A methionine on a helix of a bacterial acyl carrier protein lay at the center of the target site, with loops from both chains of an antibody Fv gathered around it. All structures and binding changes described here were computed by a predictive model, not measured.

Target sequence: MSKDILEQVKSVAADVFGVPAESLSGASSPESVEAWDSVQHLSLAMAVEAHFGITLEPEDIEKMQTLDGVAARVQRHTRA

Starting Fv: VH: EVQLVESGGSVVQPGRALRLSCAASGITLSKNFMYWVRQAPGKGLEWLGVITNNLGLTYYADSVKGRFTISRDNSKNTLYLQMNSLRIEDTAVYYCAKFEPSSWYFVFAASVWGQGTTVTVSS VL: QSVLTQPRSVSGSPGQSVTISCTGTSSDVGDYYYVSWYQQHPGKAPKFMIYDVSKRASGVPDRFSGSKSGNTASLIISGLQAEDEADYYCSSFASSRNWVFGGGTQLTVL

A model of the two together, with the target as the first chain:
Amino acid sequence: MSKDILEQVKSVAADVFGVPAESLSGASSPESVEAWDSVQHLSLAMAVEAHFGITLEPEDIEKMQTLDGVAARVQRHTRA
Amino acid sequence: EVQLVESGGSVVQPGRALRLSCAASGITLSKNFMYWVRQAPGKGLEWLGVITNNLGLTYYADSVKGRFTISRDNSKNTLYLQMNSLRIEDTAVYYCAKFEPSSWYFVFAASVWGQGTTVTVSS
Amino acid sequence: QSVLTQPRSVSGSPGQSVTISCTGTSSDVGDYYYVSWYQQHPGKAPKFMIYDVSKRASGVPDRFSGSKSGNTASLIISGLQAEDEADYYCSSFASSRNWVFGGGTQLTVL
């Protein structure tokens, strides 16, 4: 997984969740980040789309279970 | 306990503008996704757009993109639909609705609806 | 553009079961797409019934159930009652960040 993509995902997630980016890691998940509820999950998906200029499919959004998972979905859309 | 009340519907001429309001109680609008949906007389439901929580990103159906704008005033806990360049086909009952927070999917899951406000566009 | 197809009308007798279908393209009602269902009586706002394919909204009787197979979602109503006579709409996510409704199904209880 590209480190550049993950660091950008962490920055976007930090803005969405209202937490410092340094408090997030690739392993961060809805279970480990209190602010990561269903509304923020969908908000994160939309913010990621806007940031990377991509369109996420429902499959992608369902598989975004960690920030590593988000980065993997982003990379899948940016390599094409 | 959550209540949504639309207002501002009226009879207007084509080409005019109208702003609808949706007053919310029992929730904080900036913590929720909010939708506008309309229903033309004798027709089905049509999704119009969404405003996301604190970031306030908006998305619109193609039928209204560029003419309608969703906004909110967090201090009044009120959602707005600004409708410009109104057309006869915009005649409908307009509803605001609230996303179901138990859903984790990109699906229209509107758990609370207002009663609707009627807009009639006629010459 | 994606279209969710519902039968225009269905009917059943009190106590029977009916199924209302909602069929989309593979991008609308596939394995990762979720459907919600709304009931609307004449002159009333839509009522939230089923979400995430099969979860009942608060206060909805268990005789209402939802399922999905392939590109078709189904609302199943068992033990039909007179008050179930209404219009029913499905909704799902469409490509291009739009949500869509089916055209609606008029349920008549005979």
């Amino acid at each position: 997984m590209s480190k550049d993509i993950l660091e950008q995902v962490k920055s976007v997630a930090a803005d969405v969740f209202g937490v410092p980016a340094e408090s997030l890691s690739g392993a961060s998940s809805p279970e480990s980040v209190e602010a990561w509820d269903s509304v923020q999950h969908l908000s994160l998906a939309m913010a990621v789309e806007a940031h990377f200029g991509i369109t996420l499919e429902p499959e992608d959004i369902e598989k975004m279970q960690t920030l590593d998972g988000v980065a993997a979905r982003v990379q899948r859309h940016t390599r094409a | 306990e959550v209540q949504l009340v639309e207002s501002g519907g009226s009879v207007v001429q084509p080409g005019r503008a109208l702003r609808l309001s949706c007053a919310a109680s029992g929730i904080t609008l900036s913590k929720n996704f909010m939708y506008w949906v309309r229903q033309a007389p004798g027709k089905g439901l049509e999704w119009l757009g969404v405003i996301t929580n604190n970031l306030g990103l908006t998305y619109y159906a193609d039928s209204v993109k560029g003419r309608f704008t969703i906004s909110r005033d967090n201090s009044k806990n009120t959602l707005y639909l600004q409708m410009n360049s109104l057309r006869i086909e915009d005649t409908a009952v307009y509803y605001c609705a609230k996303f179901e927070p138990s859903s984790w999917y990109f699906v229209f899951a509107a758990s609370v609806w207002g009663q609707g406000t009627t807009v009639t566009v006629s010459s | 553009q994606s279209v969710l197809t519902q039968p225009r009308s269905v009917s059943g007798s009190p106590g029977q079961s009916v199924t209302i279908s909602c069929t989309g393209t593979s991008s609308d009602v596939g394995d990762y797409y979720y459907v919600s269902w709304y009931q609307q009586h004449p002159g009333k706002a839509p009522k939230f019934m089923i979400y995430d394919v099969s979860k009942r909204a608060s206060g909805v009787p268990d005789r209402f159930s939802g399922s999905k197979s392939g590109n078709t979602a189904s609302l199943i109503i068992s033990g039909l009652q007179a008050e179930d006579e209404a219009d029913y709409y499905c909704s799902s996510f469409a490509s291009s960040r739009n949500w869509v409704f089916g055209g609606g199904t008029q349920l008549t209880v005979l």

Antibody residues carry the prefix H: (heavy) or L: (light) and are numbered sequentially along each chain; unprefixed residues belong to the target. Each mutant was made from the parent sequence, the best design up to that point.

In H:T52→N/H:L57→I/L:A94→L, both original heavy-chain residues lay against the central methionine, M46, while L:A94 had no stable contact. Benchmarked against the starting Fv, the mutant ranked higher for predicted binding and became the parent sequence. Both replacements in CDR-H2 kept M46, H:I57 added A47, and H:L55 reached V16. H:Y59 gained hydrogen bonds to E49 and the M46 backbone as L:R97 lost its E49 salt bridge. A better-seated CDR-H2 may explain the gain, although no swap was isolated.

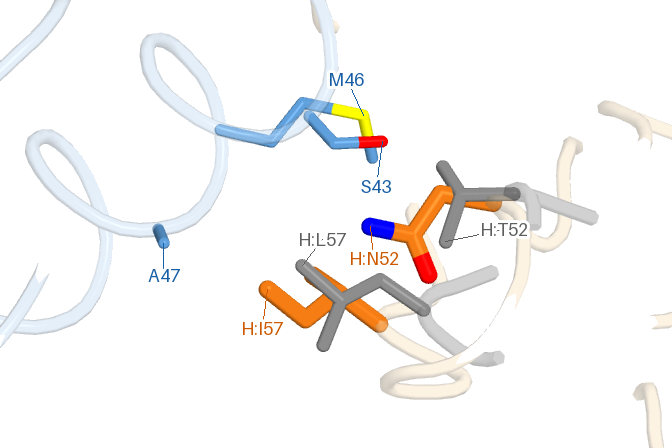
H:L57→I and H:T52→N beside S43, M46 and A47, with old side chains gray, new ones orange and target residues blue. Throughout, dashed lines are the polar contacts of just the one model drawn; the description keeps to bonds found in a majority of the models.

L:Y32→H/L:Y33→L replaced two CDR-L1 tyrosines that touched P58, with L:Y32 also covering E59 and E62. The predicted call was no real difference, and the parent sequence stayed. L:H32 kept P58 and E59 and hydrogen-bonded to E62, perhaps offsetting the contact that L:L33 gave up.

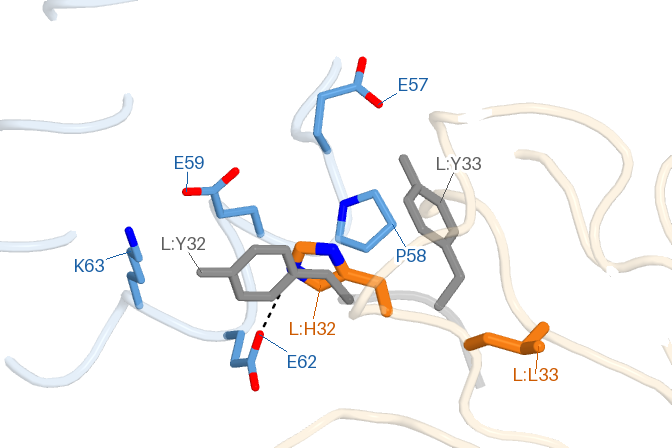
L:Y32→H and L:Y33→L beside P58, E59 and E62.

H:N52→G/H:Y59→I/L:S95→T altered two neighbors of M46, including the tyrosine bonded to E49, and a serine that grazed T55 and L56. Predicted affinity declined sharply from the parent sequence. L:T95 met T55 and H:I59 still touched M46, but the tyrosine's hydrogen bonds were gone and H:G52 scarcely reached M46. Lost polar bonds and thinner packing probably both contributed.

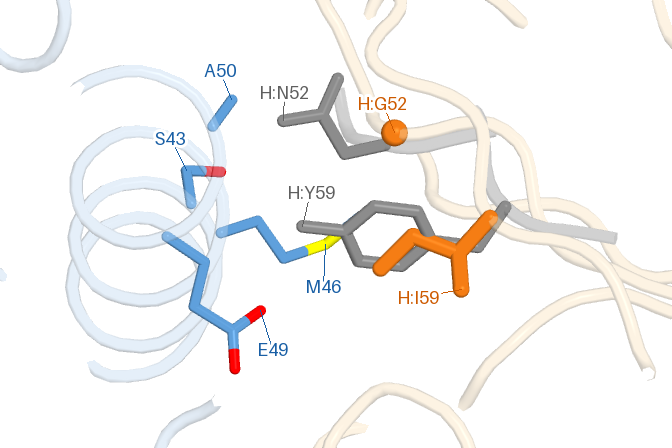
H:Y59→I and H:N52→G near S43, M46 and E49.

In H:N54→S/H:L55→W, the asparagine had skimmed V16 and Q40, and the leucine had rested on V16. The computed effect on binding was unfavorable. H:W55 covered D15 and V16, but H:S54 had no stable contact, H:I57 lost A47, and H:Y59 lost its bond to the M46 backbone. The bulky indole may have displaced the loop.

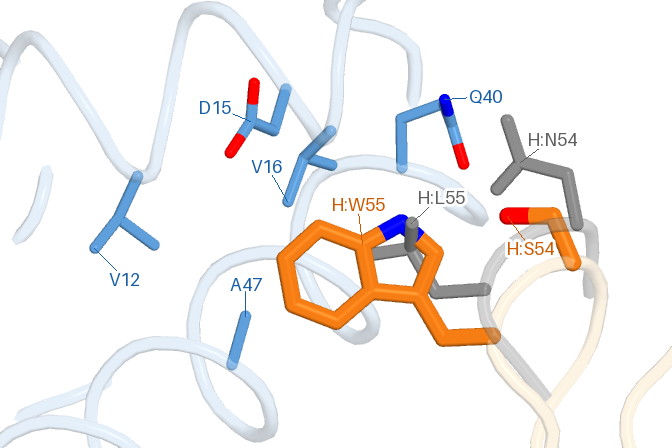
H:L55→W and H:N54→S near D15, V16 and Q40.

L:R97→G removed an arginine that hydrogen-bonded to the I54 backbone. The mutant ranked about equally with the parent sequence for predicted binding and was not kept. Glycine made no lasting contact, suggesting that this bond contributed little.

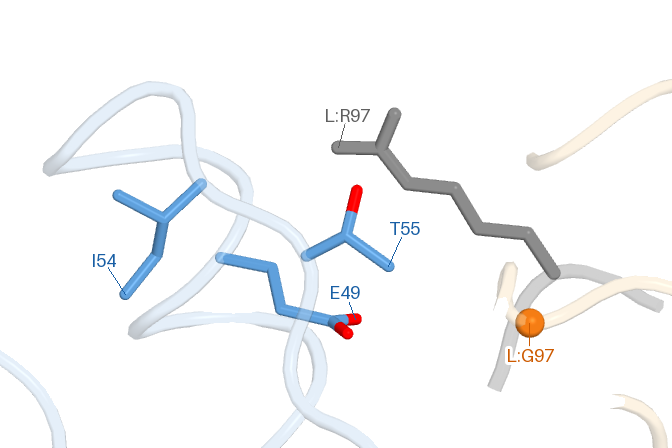
L:R97→G beside E49, I54 and T55.

L:S96→T/L:W99→F changed a serine hydrogen-bonded to E49 and a tryptophan by then without stable target contact. The prediction came out better, and both swaps were carried forward. L:T96 kept the bond and added packing against M46 and E49, plausibly through its extra methyl group. L:F99 stayed off the target, so any contribution from it was probably indirect. H:Y59 lost its M46 backbone bond, which therefore appeared dispensable.

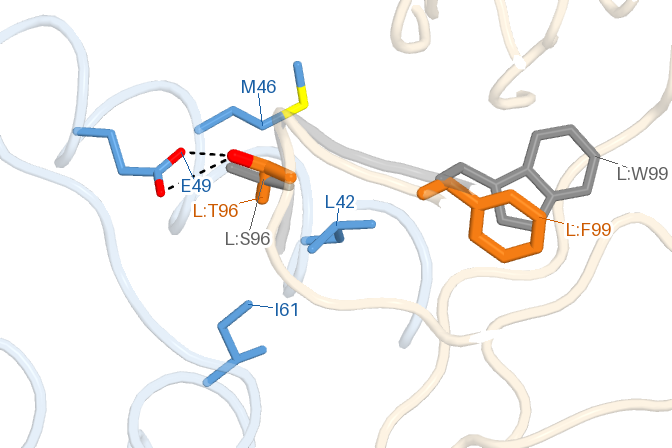
L:S96→T and L:W99→F near L42, M46 and E49.

In the CDR-H3 mutant H:F99→V/H:P101→F/H:A109→G, the original phenylalanine had touched L42, the proline V39 and L42, and the alanine nothing consistently. Modelled affinity improved, making this the parent sequence. H:F101 spread across S38, V39 and L42, while H:V99 and H:G109 had no stable contacts. The relocated aromatic ring may have covered this largely nonpolar patch better, with the smaller residues making room.

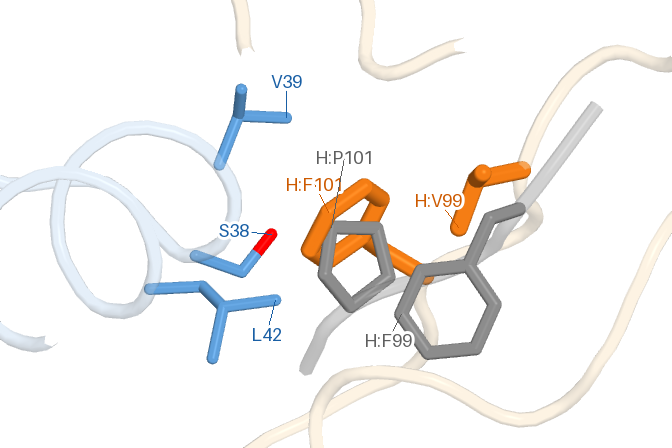
H:P101→F and H:F99→V beside S38, V39 and L42.

H:F33→L/H:Y105→D/H:F106→Y changed three aromatics: H:F33 spanned V39, L42, S43 and M46, H:Y105 touched E62, and H:F106 met H41, I61 and E62. The effect on predicted binding was unfavorable. H:L33 kept only V39 and L42, H:Y106 kept only E62, and H:D105 disengaged. Reduced coverage was a likely cause, possibly compounded by a negative charge placed near E62.

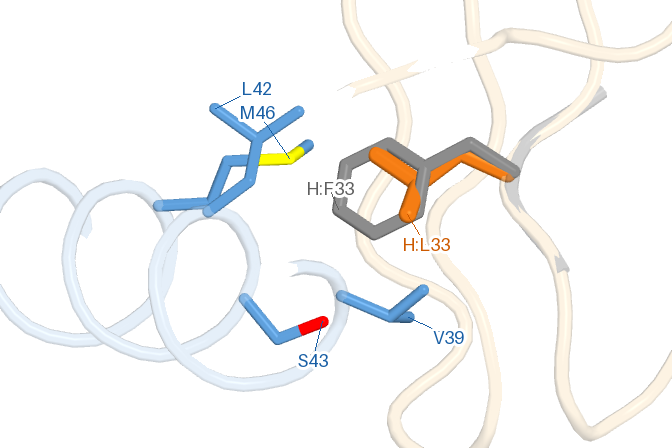
H:F33→L beside V39, L42, S43 and M46.

H:Y59→W/H:F101→L/H:S103→R replaced the tyrosine bridging M46 and E49, the ring over S38, V39 and L42, and a serine at the edge of S38. Against the parent sequence, it ranked far lower for predicted binding. H:W59 only brushed its partners and lacked the E49 bond, H:L101 lost S38, and H:R103 remained marginal. As with isoleucine earlier, losing the H:Y59 hydroxyl was a plausible contributor.

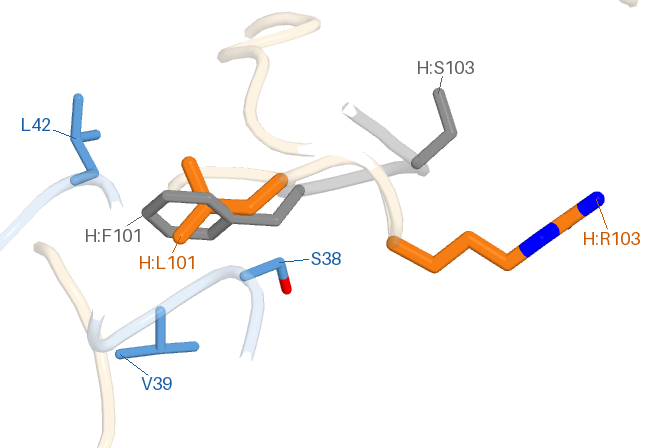
H:F101→L and H:S103→R near S38, V39 and L42.

H:Y105→W enlarged a residue whose only partner was E62. The computed call was better, and the swap entered the parent sequence. H:W105 lay against H41, L42, P58, I61 and E62, hydrogen-bonding to E62 and, through a backbone bond, to S38. This single swap could be credited directly. The indole probably helped by bridging two helical segments, outweighing contacts lost by H:F106 and L:Y33.

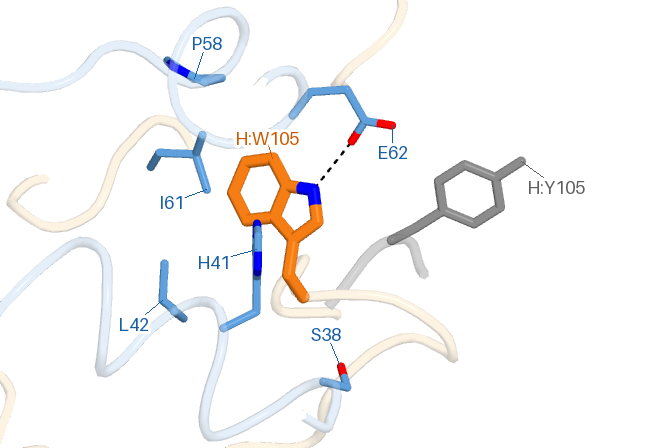
H:Y105→W among H41, L42, P58, I61 and E62, with the old binder superimposed on the new pose.

In H:N54→S/H:V107→L/L:Y32→Q, the asparagine had loosely approached D15, V16 and Q40, the valine had grazed L42, and the tyrosine had covered P58 and E59. Expected affinity declined from the parent sequence. H:L107 gained firmer contact with L42, but H:S54 and L:Q32 were disengaged, and H:S102 and H:W105 lost their hydrogen bonds to the target. These losses presumably outweighed the added packing.

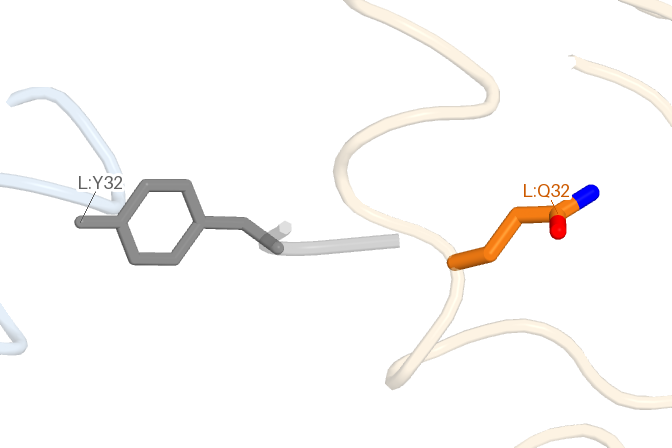
L:Y32→Q, with the old binder superimposed on the new pose and no target residue near enough to draw.

H:N52→T/H:F101→P/L:F99→W restored three starting residues, replacing an M46 contact, a ring on V39 and L42, and a ring without stable contact. The modelled effect on binding was strongly unfavorable. H:T52 kept M46 and L:W99 reached L42 and M46, but H:P101 lacked L42 and H:I57 lost M46. The tryptophan may have competed with heavy-chain packing, though the contacts did not explain the size of the drop.

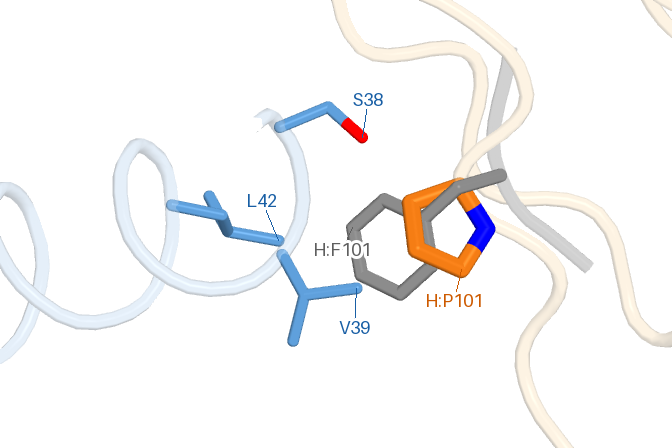
H:F101→P beside S38, V39 and L42.

H:N53→G/H:S102→G/L:L94→F replaced an asparagine that touched V39 and hydrogen-bonded to Q40 and S43, a serine with a backbone bond to S38, and a leucine skimming P58. The mutant ranked below the parent sequence for predicted binding. Neither glycine held a contact, L:F94 stayed peripheral, and H:W105 lost S38 and H41. Missing hydrogen bonds and looser loops were likely causes.

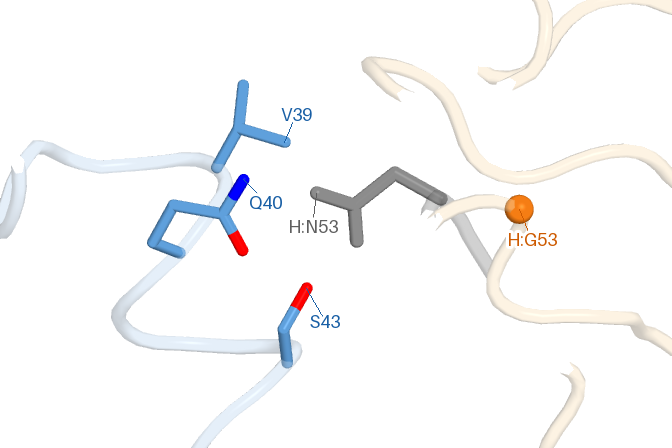
H:N53→G beside V39, Q40 and S43.

H:N53→R/H:I57→V/L:R97→Y changed the same asparagine, the isoleucine on M46 and A47, and an arginine lightly touching E49, I54 and T55. The predicted call was much worse. The complex could not be modelled reliably, so no contacts were available to explain the result.

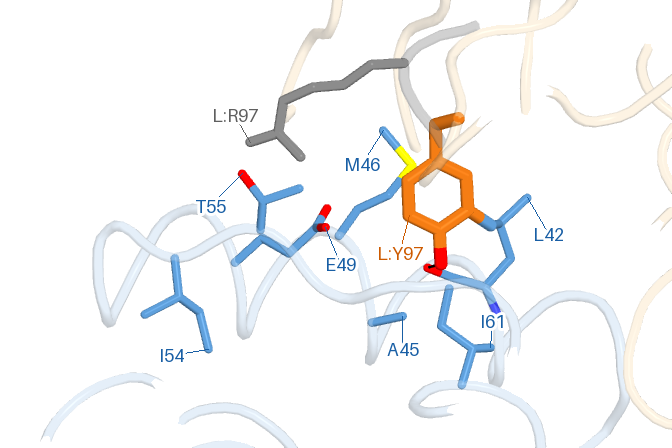
L:R97→Y with M46, E49, I54 and T55.

H:N54→F/H:I57→N/H:V107→L altered the weak contacts near V16 and L42, along with the isoleucine on M46 and A47. Computed affinity fell steeply from the parent sequence. H:F54 reached D15, V16 and A47, but H:N57 hardly met M46 and H:L107 had no stable contact. H:L55 also lost V16, and H:W105 lost L42 and P58. A polar amide probably suited the M46 patch poorly, and the new ring may have displaced its neighbors.

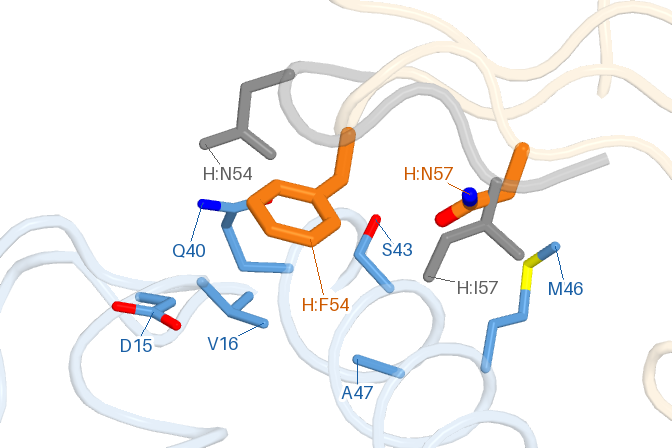
H:N54→F and H:I57→N near D15, V16, M46 and A47.

The best design was the parent sequence established by H:Y105→W, carrying H:T52→N/H:L57→I/H:F99→V/H:P101→F/H:Y105→W/H:A109→G/L:A94→L/L:S96→T/L:W99→F. It ranked far above the starting Fv for predicted binding, with a confidently modelled interface.

Final Fv: VH: EVQLVESGGSVVQPGRALRLSCAASGITLSKNFMYWVRQAPGKGLEWLGVINNNLGITYYADSVKGRFTISRDNSKNTLYLQMNSLRIEDTAVYYCAKVEFSSWWFVFGASVWGQGTTVTVSS VL: QSVLTQPRSVSGSPGQSVTISCTGTSSDVGDYYYVSWYQQHPGKAPKFMIYDVSKRASGVPDRFSGSKSGNTASLIISGLQAEDEADYYCSSFLSTRNFVFGGGTQLTVL

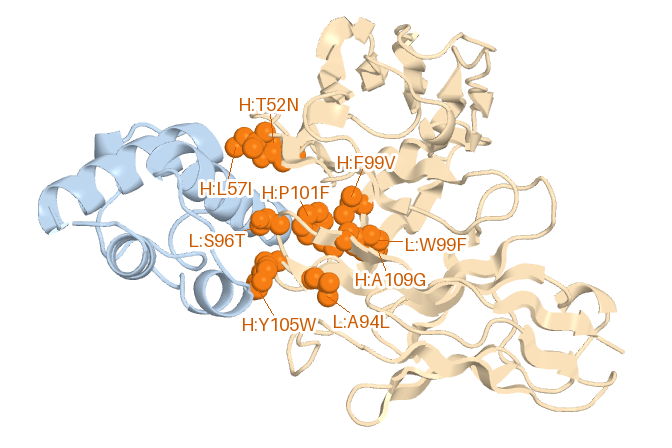
The final complex, with the target pale blue, the binder pale orange and side chains that differ from the start as orange spheres.

Overall, the predictions favored nonpolar coverage of the helical face formed by V39, L42, M46 and A47, supplied by H:F33, H:F101 and H:I57. They also favored a large aromatic, H:W105, reaching from H41 and L42 to P58, I61 and E62; this was the only gain traced to a single swap. Around that core, the preferred residues were neutral and polar: H:N53 bonded to Q40 and S43, while H:Y59 and L:T96 each touched M46 and bonded to E49. The L:R97 side chain appeared dispensable.

The predictions disfavored mutants that shrank the core aromatics, replaced H:N53 or H:Y59, made H:I57 polar, put glycine at heavy-chain contacts, or added bulky rings beside V16. These cautions remained inferences, because each came from swaps made in combination.